The target is a plasmid stabilization protein from an Actinomycetota bacterium.

Target sequence: MIYKVVFKGTTLKQLNRLPKADKARINAAIELLKTNPVPPAAKKLRDRPGYRIRVGNYRIIYHFEKSEIQILILKISHRKNVYQIN

Starting nanobody, numbered sequentially along the chain: QVKLQESGGGLVQPGESLTLSCAVSVRGFSLYDLGWYRQAPGKQREMVASINPDGRTDYLDSVKGRFTVSRDNTKNTVKLQMNSLKPEDTAIYYCNASRFVETGYLNYWGQGTQVTVSS

This is the structural model for those sequences.
Amino acid sequence: MIYKVVFKGTTLKQLNRLPKADKARINAAIELLKTNPVPPAAKKLRDRPGYRIRVGNYRIIYHFEKSEIQILILKISHRKNVYQIN
Amino acid sequence: QVKLQESGGGLVQPGESLTLSCAVSVRGFSLYDLGWYRQAPGKQREMVASINPDGRTDYLDSVKGRFTVSRDNTKNTVKLQMNSLKPEDTAIYYCNASRFVETGYLNYWGQGTQVTVSS
């Protein structure tokens, strides 16, 4: 079963502004989620539905729906960039 | 159908210069990240230079100050100016265009052009 990826909100714009090497690493991580949406490195969010994974200095917030076979990319944040908290 | 075609490779002596060019046949070219990668025999492919839609560039440390990447959104081309070439720059150089879209990650490669710097 391979999940379809959907980018929500401003995540597509955020992704396309990142350095090329970082986007490539993030894409590789997302490709792995498509076959296993809850890998060992995934952590469930405490205060909202969904999961997060770390890719280098980035965190990807996502949710997945088995019934629609979709992974929803909800937020991408950079650990060292504290000015992008919201 | 997307096609990337590199040109400008060849055999040069140390200290000489080459300009690589890549013609990219894709709609919305101005929205793509463009980059040059290289692979020497027995080594992993490595990113040499990249340029994003905003014109922001990144370089491999060993080529900074010697190589310059540029893009021309009217001609749909990306170029790599390689100055002060060294034998260790010998490799196949690949053009790459990539972009996140709503349906995934578009990632296109050229066939490569050989650059050989002899002693």
């Amino acid at each position: 079963m391979i999940y379809k990826v959907v980018f929500k909100g401003t995540t597509l714009k955020q992704l396309n502004r990142l350095p090329k090497a970082d986007k490539a690493r993030i894409n590789a991580a997302i490709e792995l989620l498509k076959t296993n949406p809850v890998p060992p490195a995934a952590k469930k969010l405490r205060d909202r539905p969904g999961y997060r994974i770390r890719v280098g200095n980035y965190r990807i917030i996502y949710h997945f729906e088995k019934s629609e076979i979709q992974i929803l990319i909800l937020k991408i944040s950079h650990r060292k960039n504290v000015y992008q908290i919201n | 159908q997307v096609k990337l075609q590199e040109s400008g490779g060849g055999l040069v002596q140390p200290g000489e210069s080459l300009t690589l060019s890549c013609a990219v046949s894709v709609r919305g070219f101005s929205l793509y990240d463009l980059g040059w990668y290289r692979q020497a025999p027995g080594k992993q492919r490595e990113m040499v230079a990249s340029i994003n839609p905003d014109g922001r560039t990144d370089y491999l440390d060993s080529v900074k100050g010697r190589f310059t990447v540029s893009r021309d959104n009217t001609k749909n081309t990306v170029k790599l100016q390689m100055n002060s070439l060294k034998p260790e720059d010998t490799a196949i150089y690949y053009c790459n265009a990539s972009r996140f879209v709503e349906t995934g990650y578009l990632n296109y490669w050229g066939q490569g052009t050989q650059v050989t710097v002899s002693s």

Every structure and every verdict on binding here is computed, not measured.

Is predicted binding preserved, improved or reduced following the binder replacements Asn96Arg and Phe100Ser? It is greatly reduced, and the starting design remains the parent, the best design so far. In the parent's CDR3, Asn96 hydrogen-bonds to target Lys20, while Phe100 packs against target Phe7, Leu15, Lys23 and Asn27 and makes a backbone hydrogen bond with Asn16. The variant has no reliable pose. Serine probably cannot fill the ring's space, and arginine brings positive charge toward a lysine, so either could be responsible.

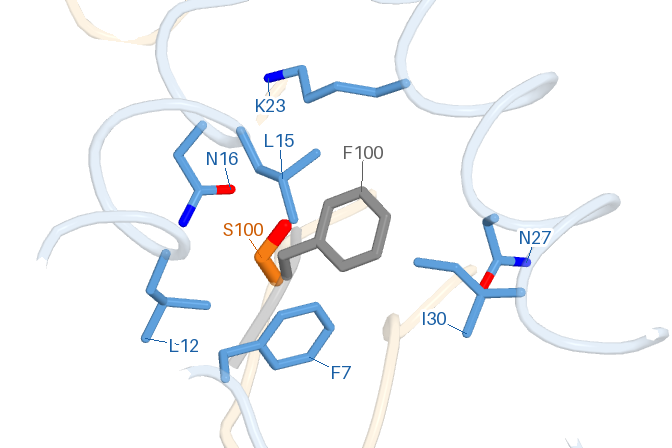
Phe100Ser is laid onto the parent's pose near target Phe7, Leu15, Lys23 and Asn27, with the old side chain gray, the new one orange and target residues blue. Each close-up shows one of several predicted models, with close polar atoms joined by dashes; only those that persist from model to model count as bonds in the text.

Do Asn52Gln and Asn107Asp make the modelled association less stable? No, predicted stability is about the same, and neither replacement is kept. In CDR2, Asn52 has no lasting contact, whereas the longer Gln52 hydrogen-bonds to the backbone of target Leu18. CDR3 position 107 makes no consistent contact as either residue. An added hydrogen bond does not guarantee a net gain.

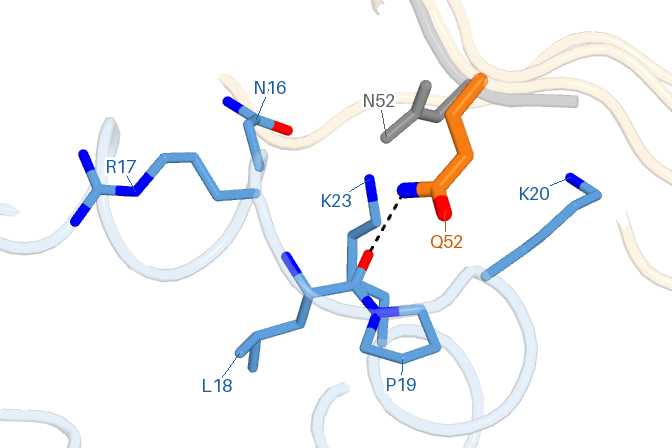
Asn52Gln is shown beside target Arg17, Leu18 and Pro19.

Suppose Asn52Gln and Glu102Arg are introduced into the binder. What happens to its predicted binding? It improves, and this variant becomes the parent. Gln52 again reaches the backbone of target Leu18. In CDR3, Glu102 only grazes target Val5, Val6, Phe7 and Leu12, but Arg102 forms a backbone-to-backbone hydrogen bond with Phe7, in a target strand. The previous step points toward Arg102 as the source of the gain, without isolating it. Since the bond uses the main chain, arginine may help by settling the loop.

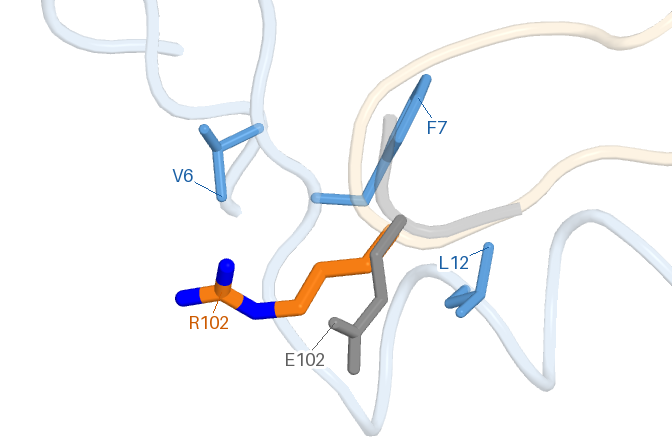
Glu102Arg is shown beside target Val6, Phe7 and Leu12.

Where does the variant with Asp33Gly and Tyr105Lys land relative to the parent? It lands far below in predicted binding, with no dependable pose, and is dropped. The parent's CDR1 Asp33 packs against target Lys20 and forms a salt bridge with Lys23, while CDR3 Tyr105 rests on target Asn27. Glycine removes the acid, and lysine swaps a ring for a positive charge near an already basic helix. Both plausibly hurt.

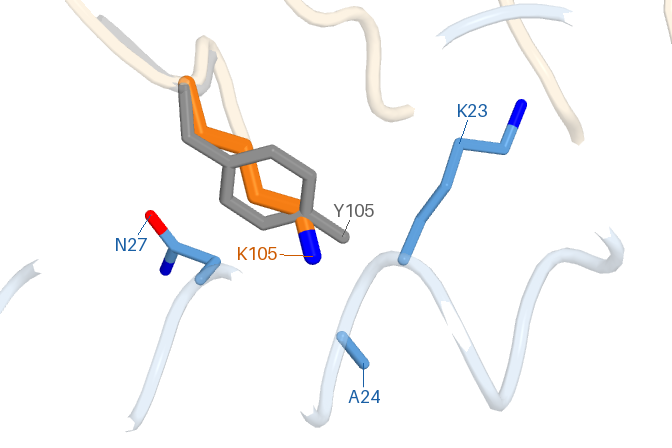
Tyr105Lys is laid onto the parent's pose near target Lys23, Ala24 and Asn27.

If Ser50Phe and Asn107Asp are the only differences from the parent, does predicted binding remain the same? No, it decreases sharply, and the parent stays. CDR2 Ser50 sits against target Lys20, and Asn107 has no lasting contact. The variant cannot be placed reliably. Asn107Asp appeared earlier without evident harm, so suspicion falls on the phenyl ring crowding the space around that lysine.

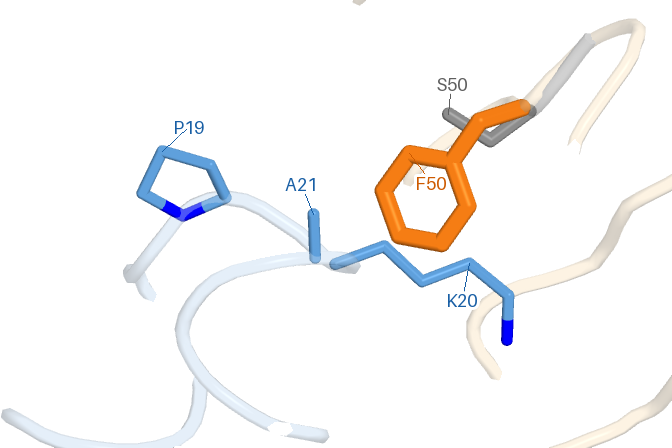
Ser50Phe is laid onto the parent's pose near target Pro19, Lys20 and Ala21.

Is binding predicted to be preserved, improved or reduced following Ser50Phe and Gly104Gln? It is heavily reduced, and the pair is discarded. The parent's Ser50 contacts target Lys20, and CDR3 Gly104 brushes target Val5 and Phe7. Again no trustworthy pose emerges. A second loss with Phe50 strengthens the crowding explanation, although glutamine could also disturb a loop that relies on glycine's flexibility.

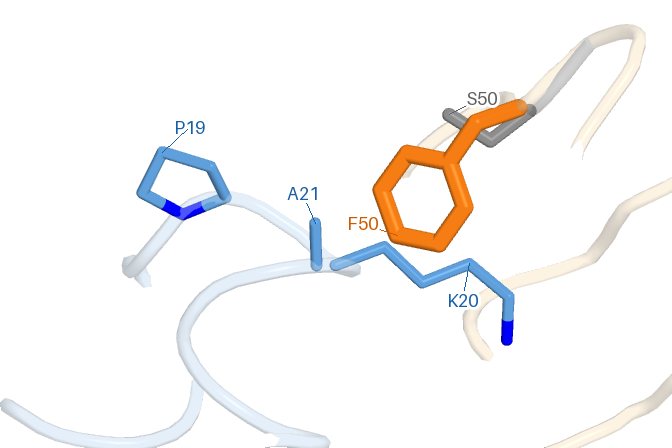
Ser50Phe is modelled in the parent's pose beside target Pro19, Lys20 and Ala21.

Do Arg99Glu and Tyr105Val make the computed complex less stable? Yes, it is predicted to be much less stable, so the parent is retained. CDR3 Arg99 only skims target Asn16, while Tyr105 packs on target Asn27. The variant finds no convincing pose. Valine may be too short to replace the ring, and reversing the charge at 99 may unsettle the loop, but the effects cannot be separated.

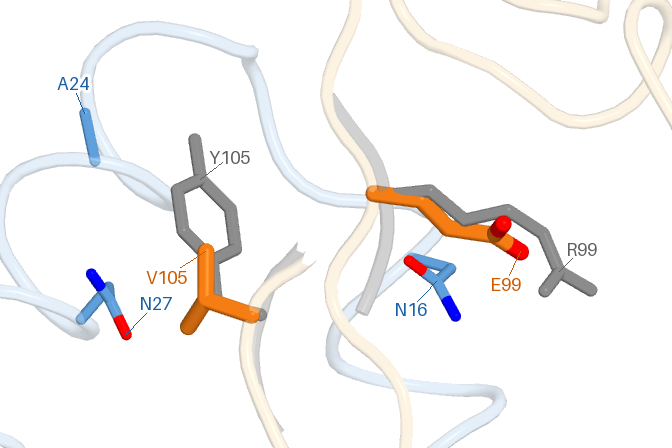
Tyr105Val and Arg99Glu are laid onto the parent's pose near target Asn16, Ala24 and Asn27.

Suppose the binder receives Phe100Leu and Tyr105Phe. What is expected of its binding? It would probably weaken a great deal, and neither replacement is adopted. The parent's Phe100 lies among target Phe7, Leu15, Lys23 and Asn27, with Tyr105 also against Asn27. Leucine stays hydrophobic and phenylalanine lacks only tyrosine's hydroxyl, yet no reliable pose remains. This suggests that at least one position needs more than broadly similar chemistry.

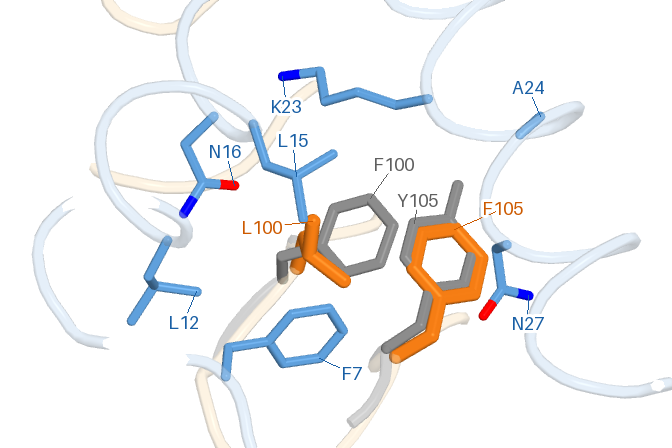
Phe100Leu and Tyr105Phe are laid onto the parent's pose near target Phe7, Leu15, Lys23 and Asn27.

Where do Val101Gly and Thr103Ser place the design relative to the parent? They place it below in predicted binding, and are not kept. In the parent's CDR3, Val101 lightly touches target Phe7 and Leu12, and Thr103 target Val5. The variant adopts a different pose, with Gly101 grazing target Pro49 and Ser103 making no stable contact. Removing these branched side chains may loosen the loop.

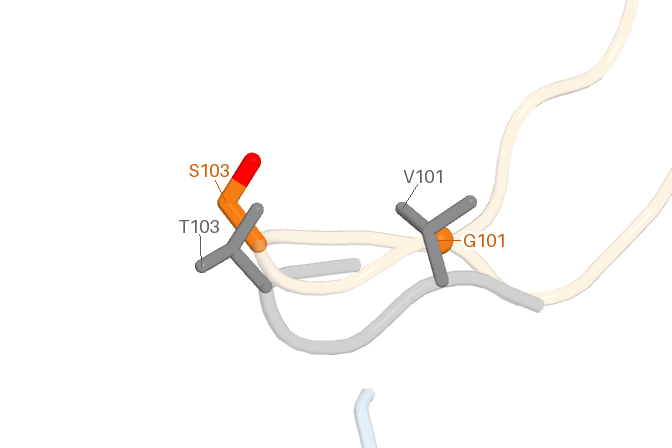
Val101Gly and Thr103Ser are shown with the parent laid onto the variant's pose, with no target residue close enough to draw.

With Leu34Pro and Val101Thr as the only differences, is binding expected to stay the same? No, it is predicted to increase, and both pass into the new parent. The replaced positions keep their faint contacts, CDR1 position 34 with target Lys20 and position 101 with target Phe7 and Leu12. Elsewhere, binder Asp33 gains a backbone hydrogen bond to Lys20, and binder Met47 and Asn96 gain packing against it. Proline may hold neighboring Asp33 in a useful shape, while threonine preserves valine's branching, but neither is tested alone.

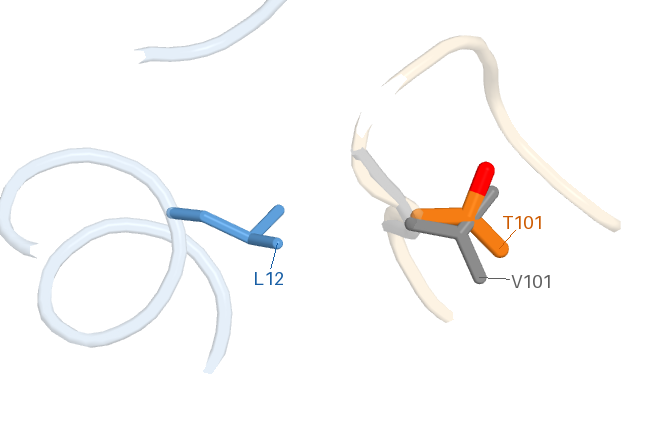
Val101Thr is shown beside target Leu12.

Do Asp33Gln and Tyr105Asp preserve, improve or reduce predicted binding? They reduce it severely, leaving no credible pose, and the parent stands. Its Asp33 packs and hydrogen-bonds with target Lys20 and pairs with Lys23, while Tyr105 covers target Asn27. Neutral glutamine cannot form the salt bridge, and aspartate offers little packing surface. Moving the acid from 33 to 105 does not appear to compensate.

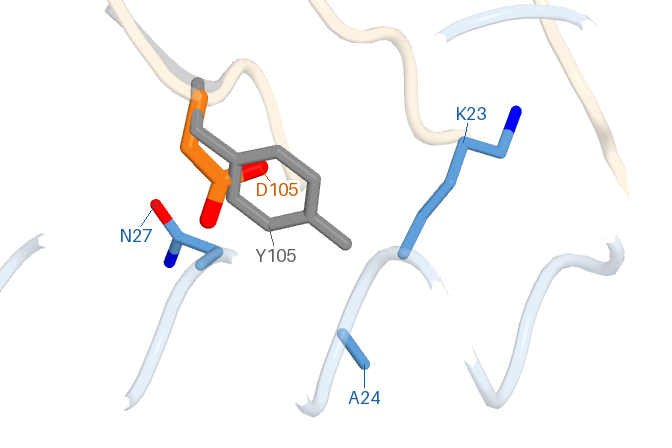
Tyr105Asp is laid onto the parent's pose near target Lys23, Ala24 and Asn27.

Is the modelled association less stable with Ser50Ile and Arg102Gln? Yes, it is predicted to be far less stable, and both are set aside. Ile50 still packs on target Lys20, but binder Tyr37, Met47 and Asn96 lose their packing there. Gln102 hydrogen-bonds to the backbone of target Phe7 and packs on Leu12, in place of Arg102's main-chain pairing. As with phenylalanine, bulk at 50 may keep Lys20 from its other partners, though Gln102 could share the blame.

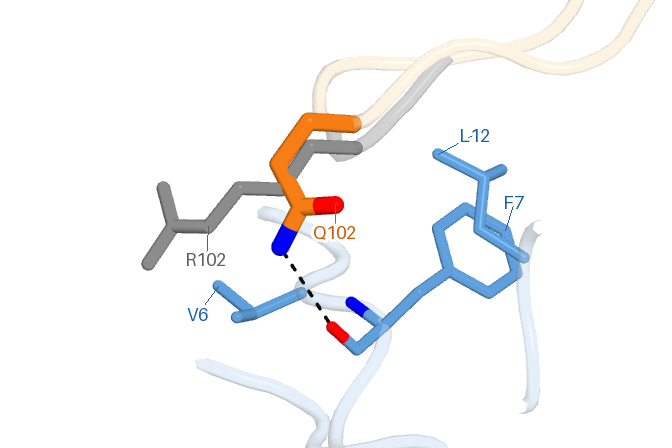
Arg102Gln is shown beside target Val6, Phe7 and Leu12.

Suppose Gly35Asn and Arg102Asp are introduced. What happens to binding in the prediction? It weakens drastically, so the parent is unchanged. CDR1 Gly35 lies at the edge of contact with target Lys20, and Arg102 pairs with the backbone of target Phe7. The variant has no reliable pose. Asparagine may intrude on the lysine's space, and aspartate may disfavor the strand-like pairing. Charge alone is an unlikely explanation, since the starting design holds a pose with Glu102.

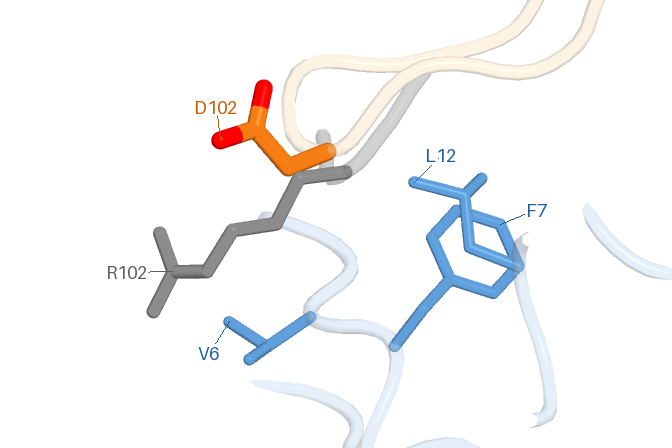
Arg102Asp is shown with target Val6, Phe7 and Leu12.

Where does the Gln52Ser and Arg102Phe variant fall relative to the parent? It falls well below, with a large predicted loss, and is not carried forward. The parent's Gln52 hydrogen-bonds to the backbone of target Arg17 and Leu18, and Arg102 to that of Phe7. Neither new residue keeps a consistent contact. The pose shifts, binder Arg56 loses its bond to target Arg17, and binder Asn96 its packing on Lys20. Serine is probably too short, and phenylalanine's bulk seems no substitute for the lost pairing.

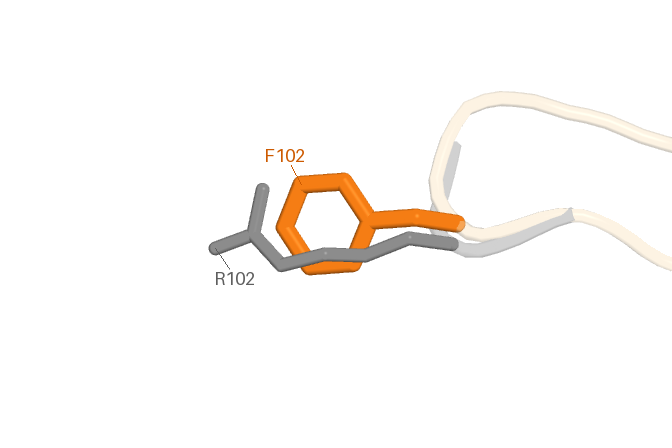
Arg102Phe is shown with the parent laid onto the variant's pose, with no target residue near enough to draw.

If only Asp58Trp and Thr101Val distinguish a variant from the parent, is predicted binding the same? No, it increases, and this variant becomes the parent. CDR2 Asp58 grazes target Pro19, whereas Trp58 has no lasting contact. The restored Val101 brushes target Phe7 and Leu12 just as threonine does, and binder Asn96 loses its packing on target Lys20. These contacts do not explain the gain, but Thr101 is evidently dispensable here.

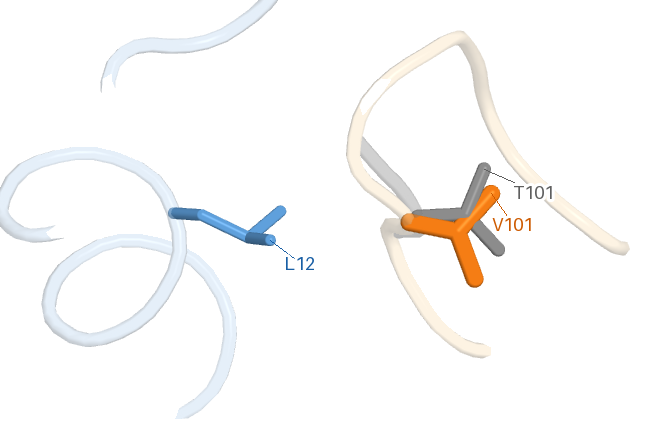
Thr101Val is shown beside target Leu12.

Is computed binding preserved, improved or reduced following Gly104Leu and Tyr105Ser? It is greatly reduced, and the replacements are dropped. The parent's Gly104 sits just within reach of target Val5 and Phe7, and Tyr105 lies against target Asn27. No dependable pose survives. Leucine adds bulk where there may be no room, while serine removes the ring next door.

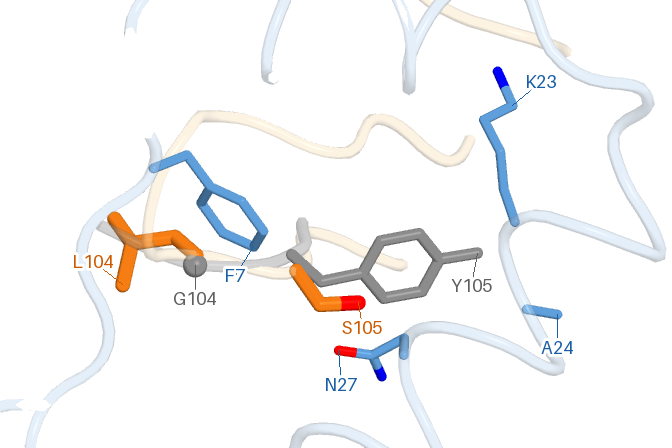
Tyr105Ser and Gly104Leu are laid onto the parent's pose near target Phe7, Lys23, Ala24 and Asn27.

Do Arg99Asn and Gly104Ser destabilize the modelled association? Yes, the predicted loss is large, and the parent is kept. Arg99 only brushes target Asn16, and Gly104 target Val5 and Phe7, yet the variant cannot be placed with confidence. Such faint contacts hardly account for this, so one or both residues may instead maintain the shape of CDR3.

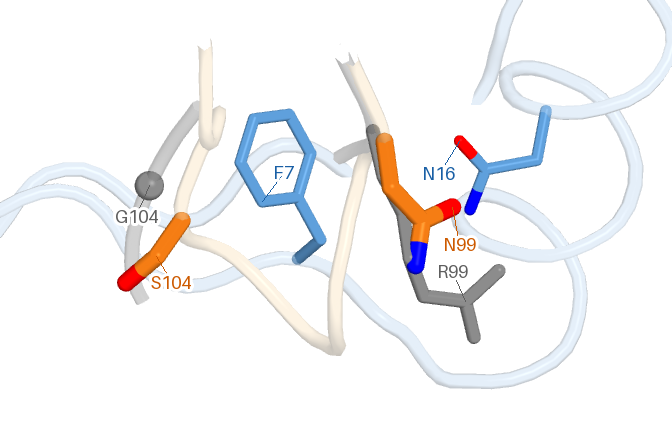
Gly104Ser and Arg99Asn are laid onto the parent's pose near target Phe7 and Asn16.

Suppose the binder carries Arg99Lys and Gly104Ser. What would its predicted binding do? It would weaken sharply, and the parent stays. The same light contacts with target Asn16, Val5 and Phe7 are at stake, and again no reliable pose forms. Keeping the positive charge at 99 offers no rescue. Glycine may allow a bend at 104 that even serine resists, though a specific need for Arg99 is equally possible.

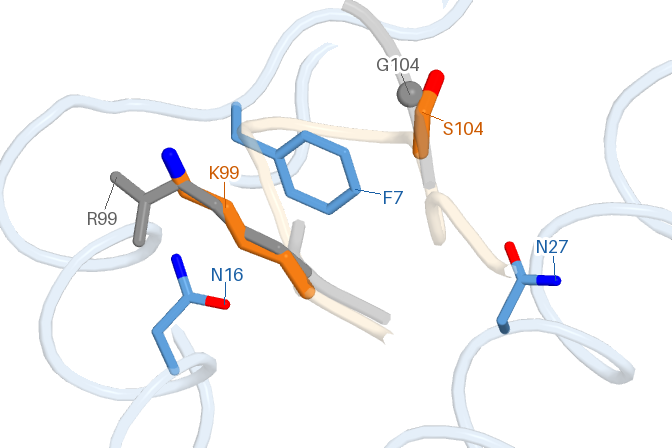
Gly104Ser and Arg99Lys are laid onto the parent's pose near target Phe7, Asn16 and Asn27.

The best design overall carries Leu34Pro, Asn52Gln, Asp58Trp and Glu102Arg. Its predicted binding is far better than that of the start, and its interface is modelled with confidence.

Final sequence: QVKLQESGGGLVQPGESLTLSCAVSVRGFSLYDPGWYRQAPGKQREMVASIQPDGRTWYLDSVKGRFTVSRDNTKNTVKLQMNSLKPEDTAIYYCNASRFVRTGYLNYWGQGTQVTVSS

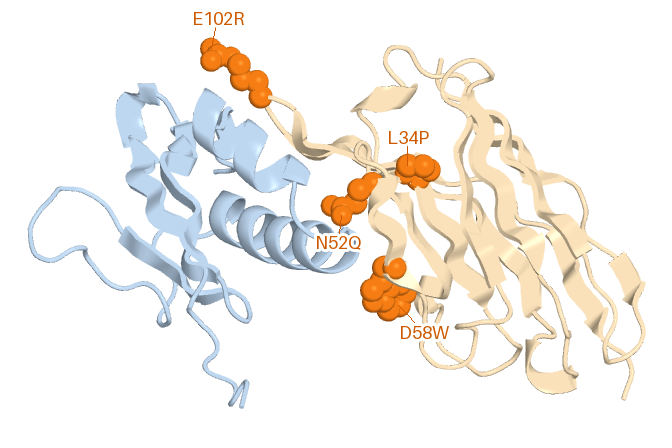
The whole final complex is shown with the target pale blue, the binder pale orange and side chains that differ from the start as orange spheres.

The predictions favor a binder that closely surrounds target Lys20. Binder Asp33, Ser50 and the framework residues Tyr37 and Met47 pack against it, Asn96 and Ser98 hydrogen-bond to it, and Asp33 also pairs with target Lys23. This site appears to want an acid at 33, small residues at 35 and 50, and neutral polar groups at 96 and 98.

They also favor aromatic packing, with binder Phe100 against target Phe7, Leu15, Lys23 and Asn27, and Tyr105 against Asn27. Exposed target backbone provides further anchors: binder Gln52 reaches Arg17 and Leu18, Arg56 reaches Arg17, and Arg102 pairs with Phe7 while packing on Val6. Pro34 and Trp58 accompany predicted gains, though their individual roles are unresolved.

The modelled losses argue against adding bulk near target Lys20, removing the binder's acid at 33, or altering its rings at 100 and 105. They also favor keeping binder Arg99, Gly104 and branched residues at 101 and 103, which may shape CDR3 despite scarcely touching the target. Because every step pairs two replacements, each of these preferences remains an inference.